# Designing a minibinder against the Clp protease proteolytic subunit

The target was the ATP-dependent Clp protease proteolytic subunit.

Target sequence: MAEEKFMDGKEIADITINDIITEYFNNTGEIRDLDCILEKVDFLDRTLHLGDIEEATGDVFSHLIRFWNMVDKNIPVKKRQPIKIIVNSSGGDLVSALTISDAITLSKTPVYTINTGKAYSGGLIVFICGHKRFCYPSASFLFHEGSTTTGEMDAGKFKNFATYYNSLILKMKNYLIKNTNVTEEIYKEKSRDDWWVFSEEGIELGFVDKILKEFI

Starting binder: DDFFHFFFRVMSRGSDDSPQGREFNRRLRELRRSDVYRRVFDPDGSFNSEGVLRFMRAVKEILLEVFRRALQ

Here is the predicted structure of the unmutated complex.
């Protein structure tokens, strides 16, 4: 058997980011290797970073969430290592946002979402599907129904697309109402325009469970 | 299986660009041939949860060790 050697998190915590940057610049003048290493460390810790939501984002996130559930299937839920999704997102592709939201909702392995800055539009919908939800003190939330444009199309195709698009919006609305303190009445009042919310109001609205005072 | 093919692609991404990345890839290949990786699977080919977790910890330890050496 290959010898199992491991380093606890204290050894990583003892190296400051400034030390890493300084040493890397002294040796290469570039930061790229550091970013790759940090990305791999986060991946191994089940930590995903949600920025802009592109078409492929939903596939990648849902695949990973499903994989960790497969790995964990014989582990009691209380003992499972949580999946963490760091959200700093302006939103993006609605289908991908819903795909990720569905994957979080289907997950038996705990999924934590952490808003470090922005949880906007589709990014908000993903965030509020977290089984436990946290934010940085200055983080903000934005709800709006979004917008879309189409190229020229005949009336029949436009009608079918509009029906489809409205159905996507309804699915996002349903997550908001199901997972937060937002009611149908509040939604009708606020959904007509951009709805900006900071961390303390986010707590009251049920968007987030806890404003962090220390890292988790 | 399809996940570990994906996993190894992710872990090796960008790693050929530096001495540290190349060393990590070398050690990752060694780990892939080891008893630690073999224990990822039960005899029927399904995932052994404890084996997967130990393997993931081993990968993390190699990554951190390679990085620490670069700082020294």
């Amino acid at each position: 058997m290959a010898e199992e050697k491991f380093m606890d998190g204290k050894e990583i915590a003892d190296i400051t980011i400034n030390d890493i940057i300084t040493e890397y610049f002294n040796n290469t003048g570039e930061i790229r290797d550091l970013d790759c290493i940090l990305e791999k460390v986060d991946f191994l810790d089940r930590t995903l970073h949600l920025g802009d939501i592109e078409e492929a984002t939903g596939d990648v996130f849902s695949h990973l969430i499903r994989f960790w559930n497969m790995v964990d299937k014989n582990i009691p839920v209380k003992k499972r290592q949580p999946i963490k999704i760091i959200v700093n997102s302006s939103g993006g592709d609605l289908v991908s946002a819903l795909t990720i939201s569905d994957a979080i909702t289907l997950s038996k392995t705990p999924v934590y979402t952490i808003n470090t800055g922005k949880a906007y539009s589709g990014g908000l919908i993903v965030f509020i599907c977290g089984h436990k939800r946290f934010c940085y003190p200055s983080a903000s939330f934005l709800f709006h129904e979004g917008s879309t444009t189409t190229g020229e199309m005949d009336a029949g195709k436009f009608k079918n697309f509009a029906t489809y698009y409205n159905s996507l919006i309804l699915k996002m609305k349903n997550y908001l109402i199901k997972n937060t303190n937002v009611t149908e009445e509040i939604y009708k009042e606020k959904s007509r325009d951009d709805w900006w919310v900071f961390s303390e109001e986010g707590i009251e609205l049920g968007f987030v469970d806890k404003i962090l005072k220390e890292f988790i | 299986d399809d996940f570990f093919h994906f996993f190894f692609r992710v872990m090796s991404r960008g790693s050929d660009d530096s001495p540290q990345g190349r060393e990590f890839n070398r050690r990752l290949r060694e780990l892939r041939r080891s008893d630690v990786y073999r224990r990822v699977f039960d005899p029927d080919g399904s995932f052994n949860s404890e084996g997967v977790l130990r393997f993931m910890r081993a990968v993390k330890e190699i990554l951190l060790e390679v990085f620490r050496r670069a700082l020294q």

Every structure and outcome here reflects how a predictive model saw the interface, and none was measured in a laboratory.

## Helix 1, helix 4 and the surface around target Phe67

Round 1 combined Phe3Tyr and Lys60Leu. In the binder's helix 1, Phe3 lay against target Leu64 and Phe67, while Lys60, in helix 4, touched target Leu44 and formed a salt bridge with target Asp45. Predicted affinity was far lower, and the starting design remained the running best. The variant could not be placed reliably on the target. Burying a hydroxyl or losing the charge pair could have been costly, but the swaps were not separated.

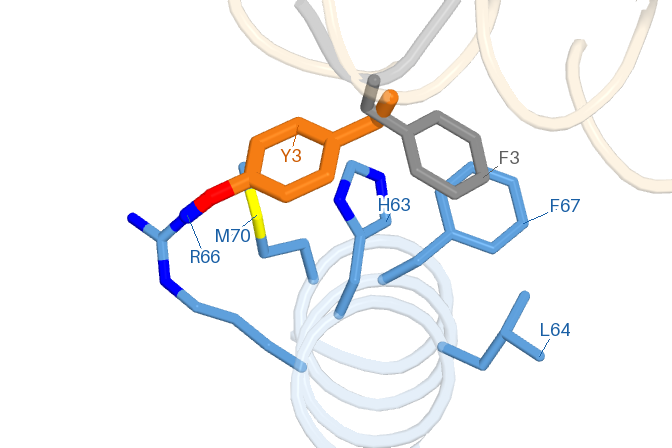
Phe3Tyr beside target His63, Leu64, Arg66, Phe67 and Met70, with the old side chain gray, the new one orange and target residues blue. Only one of the repeated predictions is pictured each time, with dashes for its possible hydrogen bonds; the text goes by what most predictions agree on, which may be fewer bonds.

Round 2 made Phe3Met alone, replacing the ring that rested on target Leu64 and Phe67. The swap was predicted to weaken binding. The binder shifted, and methionine met target His63, Arg66, Phe67 and Met70. In this design, the new neighbors apparently did not make up for the original fit.

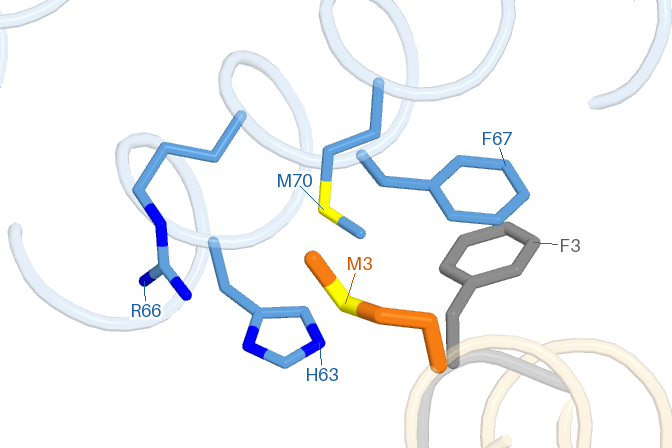
Phe3Met with target His63, Arg66, Phe67 and Met70, the old binder overlaid on the new pose.

In round 3, Leu53Trp enlarged a helix 4 residue that only grazed target Arg46, Val71 and Ile75. Predicted affinity decreased. Tryptophan found no lasting contact, suggesting that this edge offered no suitable niche for a large ring. Binder Leu71 also lost touch with target Ile20.

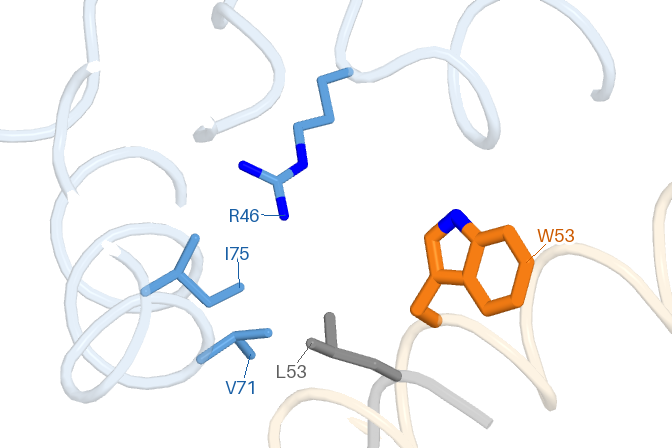
Leu53Trp with target Arg46, Val71 and Ile75.

Round 4 paired Val36Met with Ser49Phe. Binder Val36, in helix 3, had no persistent target contact, whereas Ser49, in helix 4, hydrogen-bonded to the backbone of target Val71 and touched target Ile75. The pair was computed to be strongly unfavorable, and no trustworthy binding arrangement emerged. Phenylalanine cannot supply serine's side-chain hydrogen bond and may have crowded the site, although Val36Met could also have contributed.

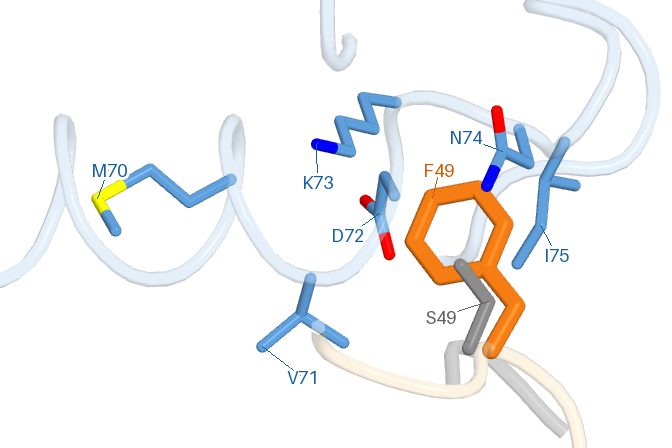
Ser49Phe with target residues Met70 through Ile75, the variant overlaid on the earlier design's pose.

Round 5 tried Asp35Arg in helix 3 and Glu61His in helix 4, where neither original residue consistently reached the target. Predicted affinity was about the same, and the swaps were not kept. Neither replacement engaged the target, which probably explained the tolerance. Binder Leu71 again left target Ile20, so that loss alone seemed to matter little.

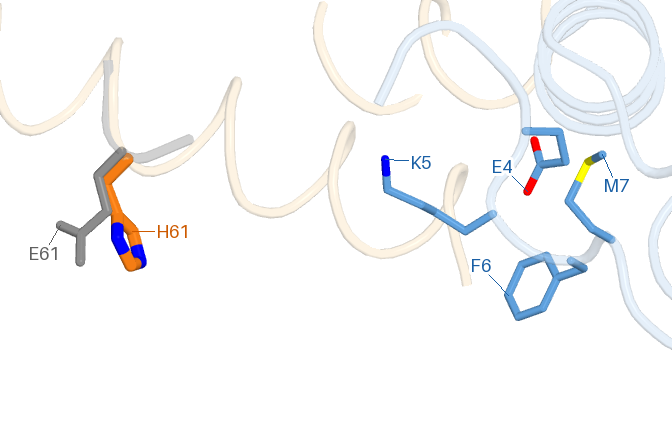
Glu61His with target Glu4, Lys5, Phe6 and Met7.

In round 6, Phe47Leu changed a binder loop residue that leaned on target Phe67 and Met70. The swap was computed to be roughly neutral and was set aside. Leucine retained target Phe67 but not Met70, so a smaller hydrophobic group appeared sufficient here.

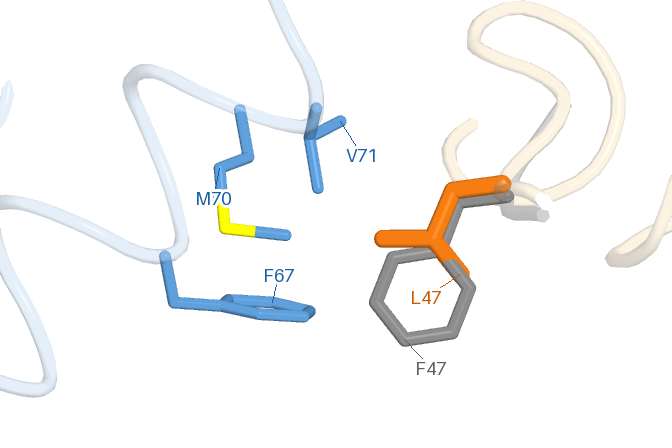
Phe47Leu with target Phe67, Met70 and Val71, the old binder overlaid on the new pose.

Round 7 introduced Phe3Leu, again replacing the ring against target Leu64 and Phe67. It was predicted to diminish binding, leaving the starting design in place. Leucine touched target Phe67 and Met70, while binder Leu64 reached target Ile15 and binder Leu71 traded target Ile20 for Asn27. Like methionine, leucine at position 3 missed target Leu64, which may have mattered in the starting design.

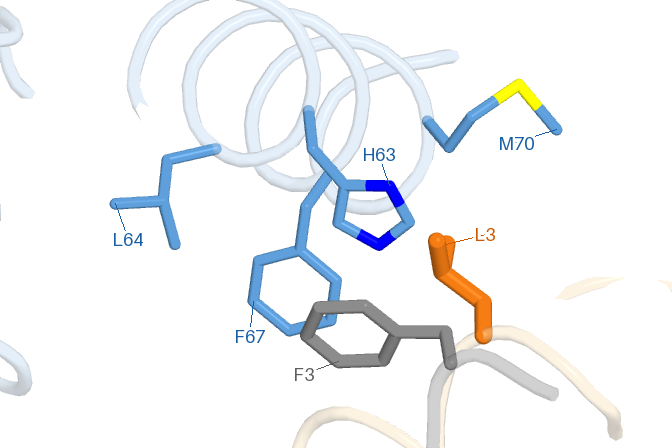
Phe3Leu with target His63, Leu64, Phe67 and Met70.

## The face around target Lys40, Phe43 and Leu44

Round 8 made Val10Phe in helix 1, where valine touched only target Phe43. Predicted affinity increased, and this variant became the running best. The binder repositioned, with the new ring against target Glu39, Lys40 and Phe43, while binder Met56 left target Phe67. The larger side chain probably helped by covering both an aromatic neighbor and the nonpolar stems of the charged residues.

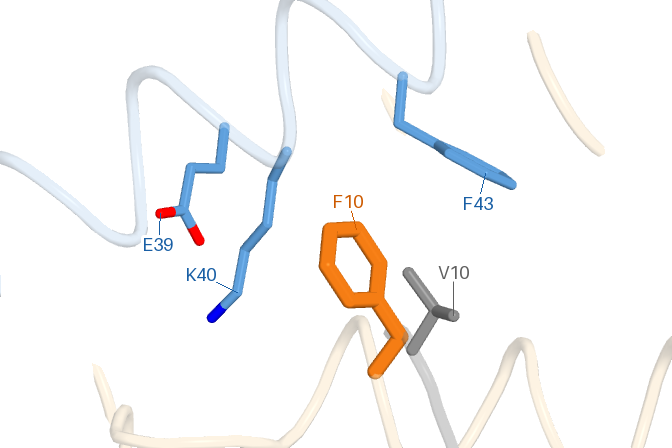
Val10Phe with target Glu39, Lys40 and Phe43.

Round 9 brought Met56Phe and Phe67Leu to helix 4. In the running best, binder Met56 contacted target Trp68, and the binder's own Phe67 contacted target Ile37. Together the swaps were predicted to weaken binding and were dropped. The new Phe56 lay against target Leu44 and Phe67, the new Leu67 still reached target Ile37, and binder Ser49 lost target Ile75. A rigid ring at position 56 or reduced bulk at position 67 might have impaired the fit.

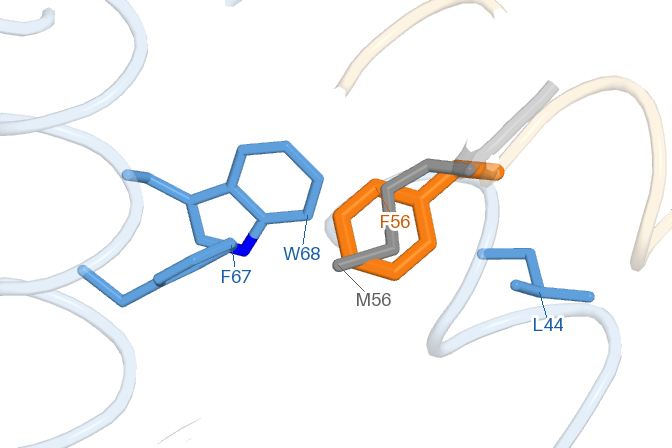
Met56Phe with target Leu44, Phe67 and Trp68.

Round 10 combined Phe6Trp and Ser15Leu. Binder Phe6, in helix 1, by then only brushed target Phe43, and Ser15, in the following loop, hydrogen-bonded to target Lys40. The pair was predicted to boost binding and joined Val10Phe in the running best. In a shifted pose, Trp6 settled against target Phe43 and Leu15 against target Lys40. A backbone hydrogen bond to that lysine passed from binder Met11 to Phe10, and binder Met56 regained target Phe67. Fuller hydrophobic coverage was a plausible cause, though neither swap could be credited alone.

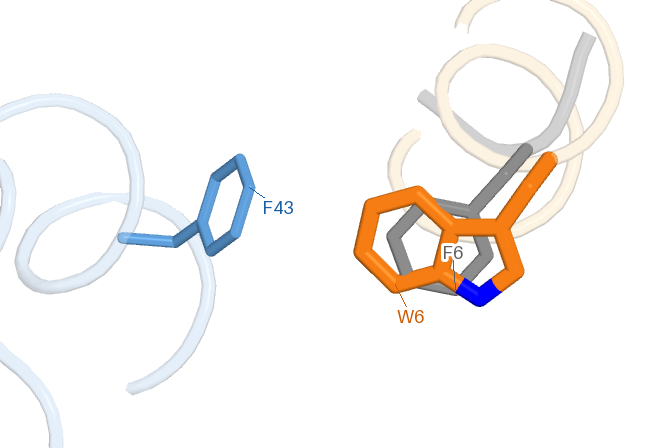
Phe6Trp with target Phe43.

Round 11 tested Phe3His and His5Asp in helix 1. Binder Phe3 now rested on target Phe43 and Phe67, while binder His5 had no regular partner on the target. Predicted affinity was lower, so neither was retained. The binder moved: His3 touched target Met70, and Asp5 stayed unengaged. Binder Trp6 exchanged target Phe43 for His63, and binder Phe10 gave up its packing against target Glu39 and Lys40 while gaining target Leu64. Displacement of those rings may have caused the decline.

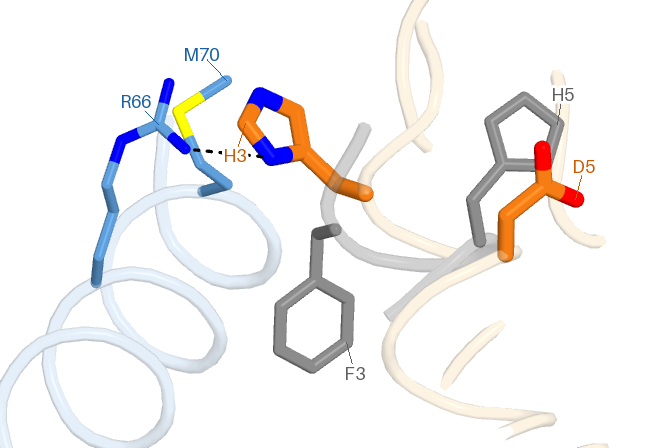
Phe3His and His5Asp with target Arg66 and Met70, the old binder overlaid on the new pose.

Round 12 isolated His5Asp, at a position that did not steadily touch the target. Predicted affinity hardly changed, and the running best stood. Aspartate was likewise unengaged; binder Leu53 gained target Ile75, and binder Phe4 lost target Phe67. This pointed to Phe3His, alone or in combination, as the source of the previous decrease.

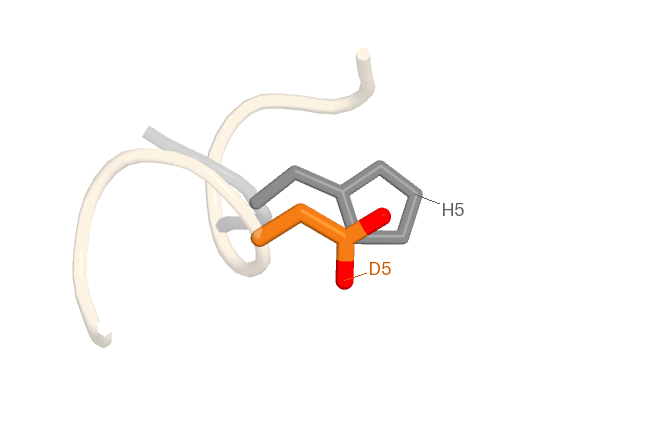
His5Asp, with no target residue near enough to be drawn.

## The salt bridges

In round 13, Lys60Ser shortened the binder residue that lay along target Leu44 and paired with target Asp45. The swap was computed to be unfavorable and was discarded. Serine scarcely reached target Leu44, and the salt bridge was gone. Lysine's long nonpolar stem and charged tip probably suited these adjacent residues, a reading consistent with round 1.

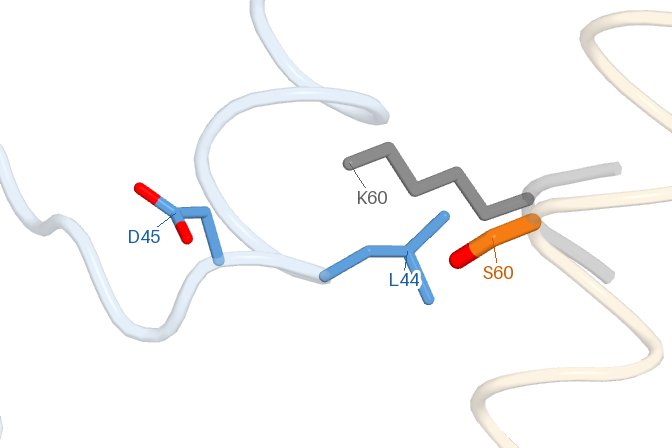
Lys60Ser with target Leu44 and Asp45.

In round 14, Asp17Ser replaced a binder loop residue that formed a salt bridge with target Arg32. Predicted affinity stayed about level, and aspartate was retained. Serine hydrogen-bonded to target Asp33 instead, and binder Leu63 gained target Ile37. One polar interaction may have substituted for the other.

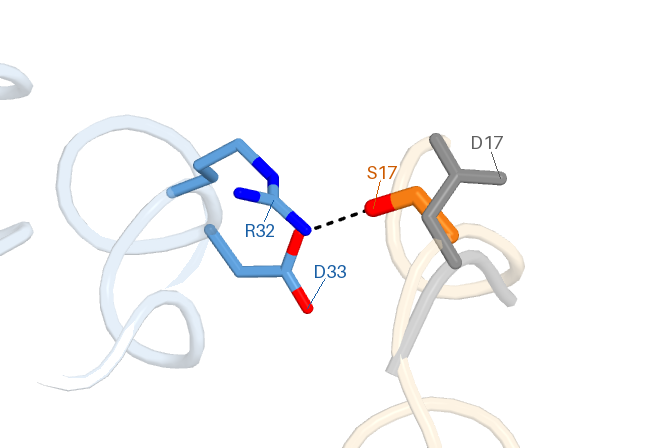
Asp17Ser with target Arg32 and Asp33.

## The helix ends and the loop beside target Lys40

Round 15 paired Phe3Lys with Ala70Gln. Binder Phe3 contacted target Phe43 and Phe67, while Ala70, near the end of helix 4, had no stable target contact. The pair was computed to be about neutral and was not carried forward. Neither new residue held onto the target, but the pose changed and binder Trp6 reached target Phe67. That tryptophan may have compensated for the missing ring, though the contacts did not clearly explain why lysine was tolerated when histidine apparently was not.

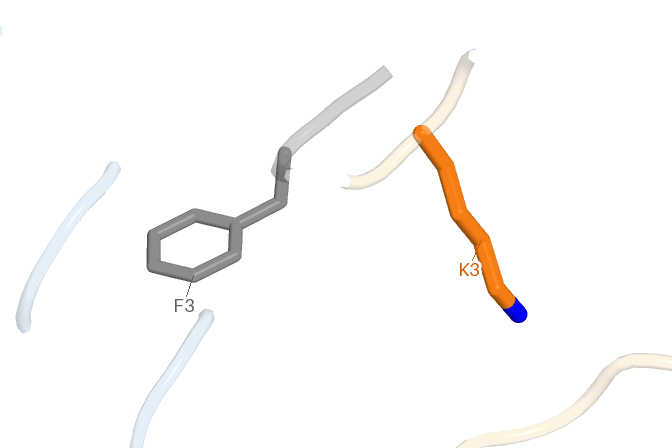
Phe3Lys, with the old binder overlaid on the new pose and no target residue near enough to be drawn.

Round 16 made Ala70Ser at the same unengaged binder position. Predicted affinity was essentially unchanged, and alanine stayed. Serine found no steady partner, probably being too short to reach one. Binder Phe4 again lost target Phe67 without evident cost.

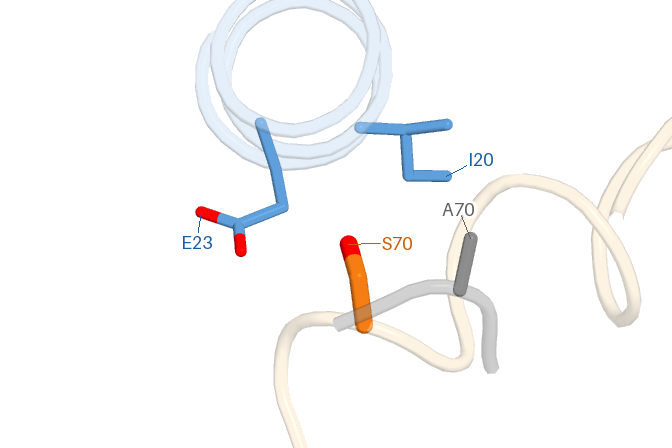
Ala70Ser with target Ile20 and Glu23.

Round 17 combined Phe10Trp and Met11Gln in helix 1. Binder Phe10 covered target Glu39, Lys40 and Phe43 and made a backbone hydrogen bond to that lysine; binder Met11 touched target Lys40 and Leu44. Predicted affinity decreased sharply, and the pair was rejected. The variant's position on the target was too uncertain to assign contacts. Tryptophan may have been too bulky, glutamine too polar, or both.

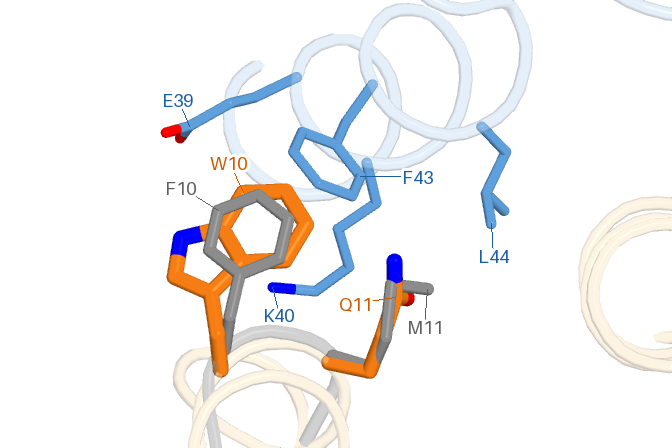
Phe10Trp and Met11Gln with target Glu39, Lys40, Phe43 and Leu44, the variant overlaid on the earlier design's pose.

Round 18 combined Arg13Ser and Ala70Leu. Binder Arg13, in the loop, made a backbone hydrogen bond to target Lys40, while binder Ala70 still lacked a steady partner. The swaps were predicted to strengthen binding and entered the running best. Ser13 kept the backbone bond and added a side-chain hydrogen bond to target Lys40, while Leu70 lightly brushed target Leu34 and Ile37. Elsewhere, binder Asp2 gained a backbone hydrogen bond to target Asn18, and binder Trp6 touched target Ile21 and hydrogen-bonded to target Thr22. Replacing a positive charge with a hydroxyl beside lysine plausibly helped, but neither swap was tested alone.

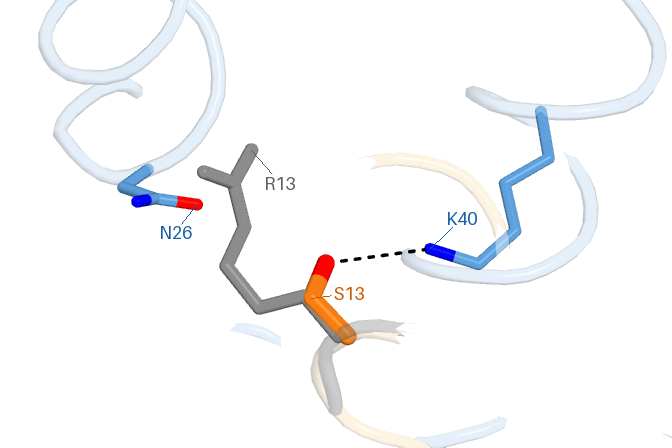
Arg13Ser with target Asn26 and Lys40, the old binder overlaid on the new pose.

## The whole interface

The overall best design came from round 18 and carried Phe6Trp, Val10Phe, Arg13Ser, Ser15Leu and Ala70Leu. Its predicted affinity was far higher than the starting design's, and its interface was modelled with confidence.

Final binder: DDFFHWFFRFMSSGLDDSPQGREFNRRLRELRRSDVYRRVFDPDGSFNSEGVLRFMRAVKEILLEVFRRLLQ

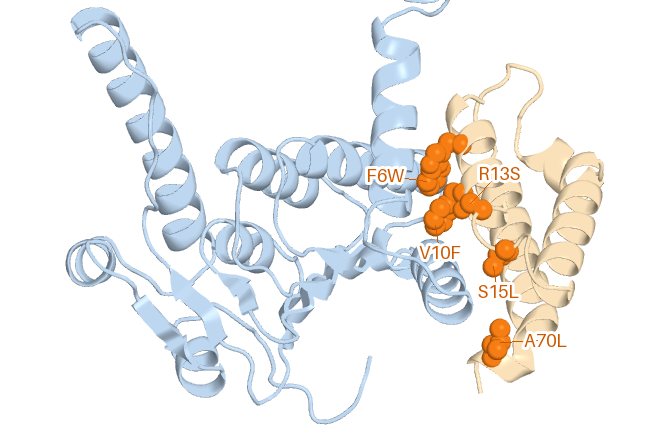
The final complex, with the target pale blue, the binder pale orange and side chains that differ from the start shown as orange spheres.

The predictions favored a hydrophobic binder face over target Lys40, Phe43 and Leu44, supplied by Trp6, Phe7, Phe10 and Met11. Phenylalanine at position 10 was the only gain isolated by a single swap. In the adjoining loop, a small polar Ser13 and a nonpolar Leu15 appeared to complement the tip and stem of target Lys40, although each arrived with another swap.

Along helix 4, the predictions favored a small hydrogen-bonding residue at position 49 for the backbone of target Val71, and a long positive residue at position 60 for target Leu44 and Asp45. Binder Val52, Leu53, Met56, Val59, Leu63, Phe67 and Leu71 provided the surrounding hydrophobic contacts, and loop position 47 accepted phenylalanine or leucine. Phenylalanine was the safest choice at position 3, though not indispensable in a later design. Binder positions 5, 17, 35 and 61 tolerated the swaps tried.

The predictions argued against methionine, leucine and probably histidine at binder position 3, tryptophan at 53, and serine at 60. They also disfavored Met56Phe with Phe67Leu. The largest predicted losses came from Phe3Tyr with Lys60Leu, Val36Met with Ser49Phe, and Phe10Trp with Met11Gln, so those are combinations to avoid, with each swap's share unresolved.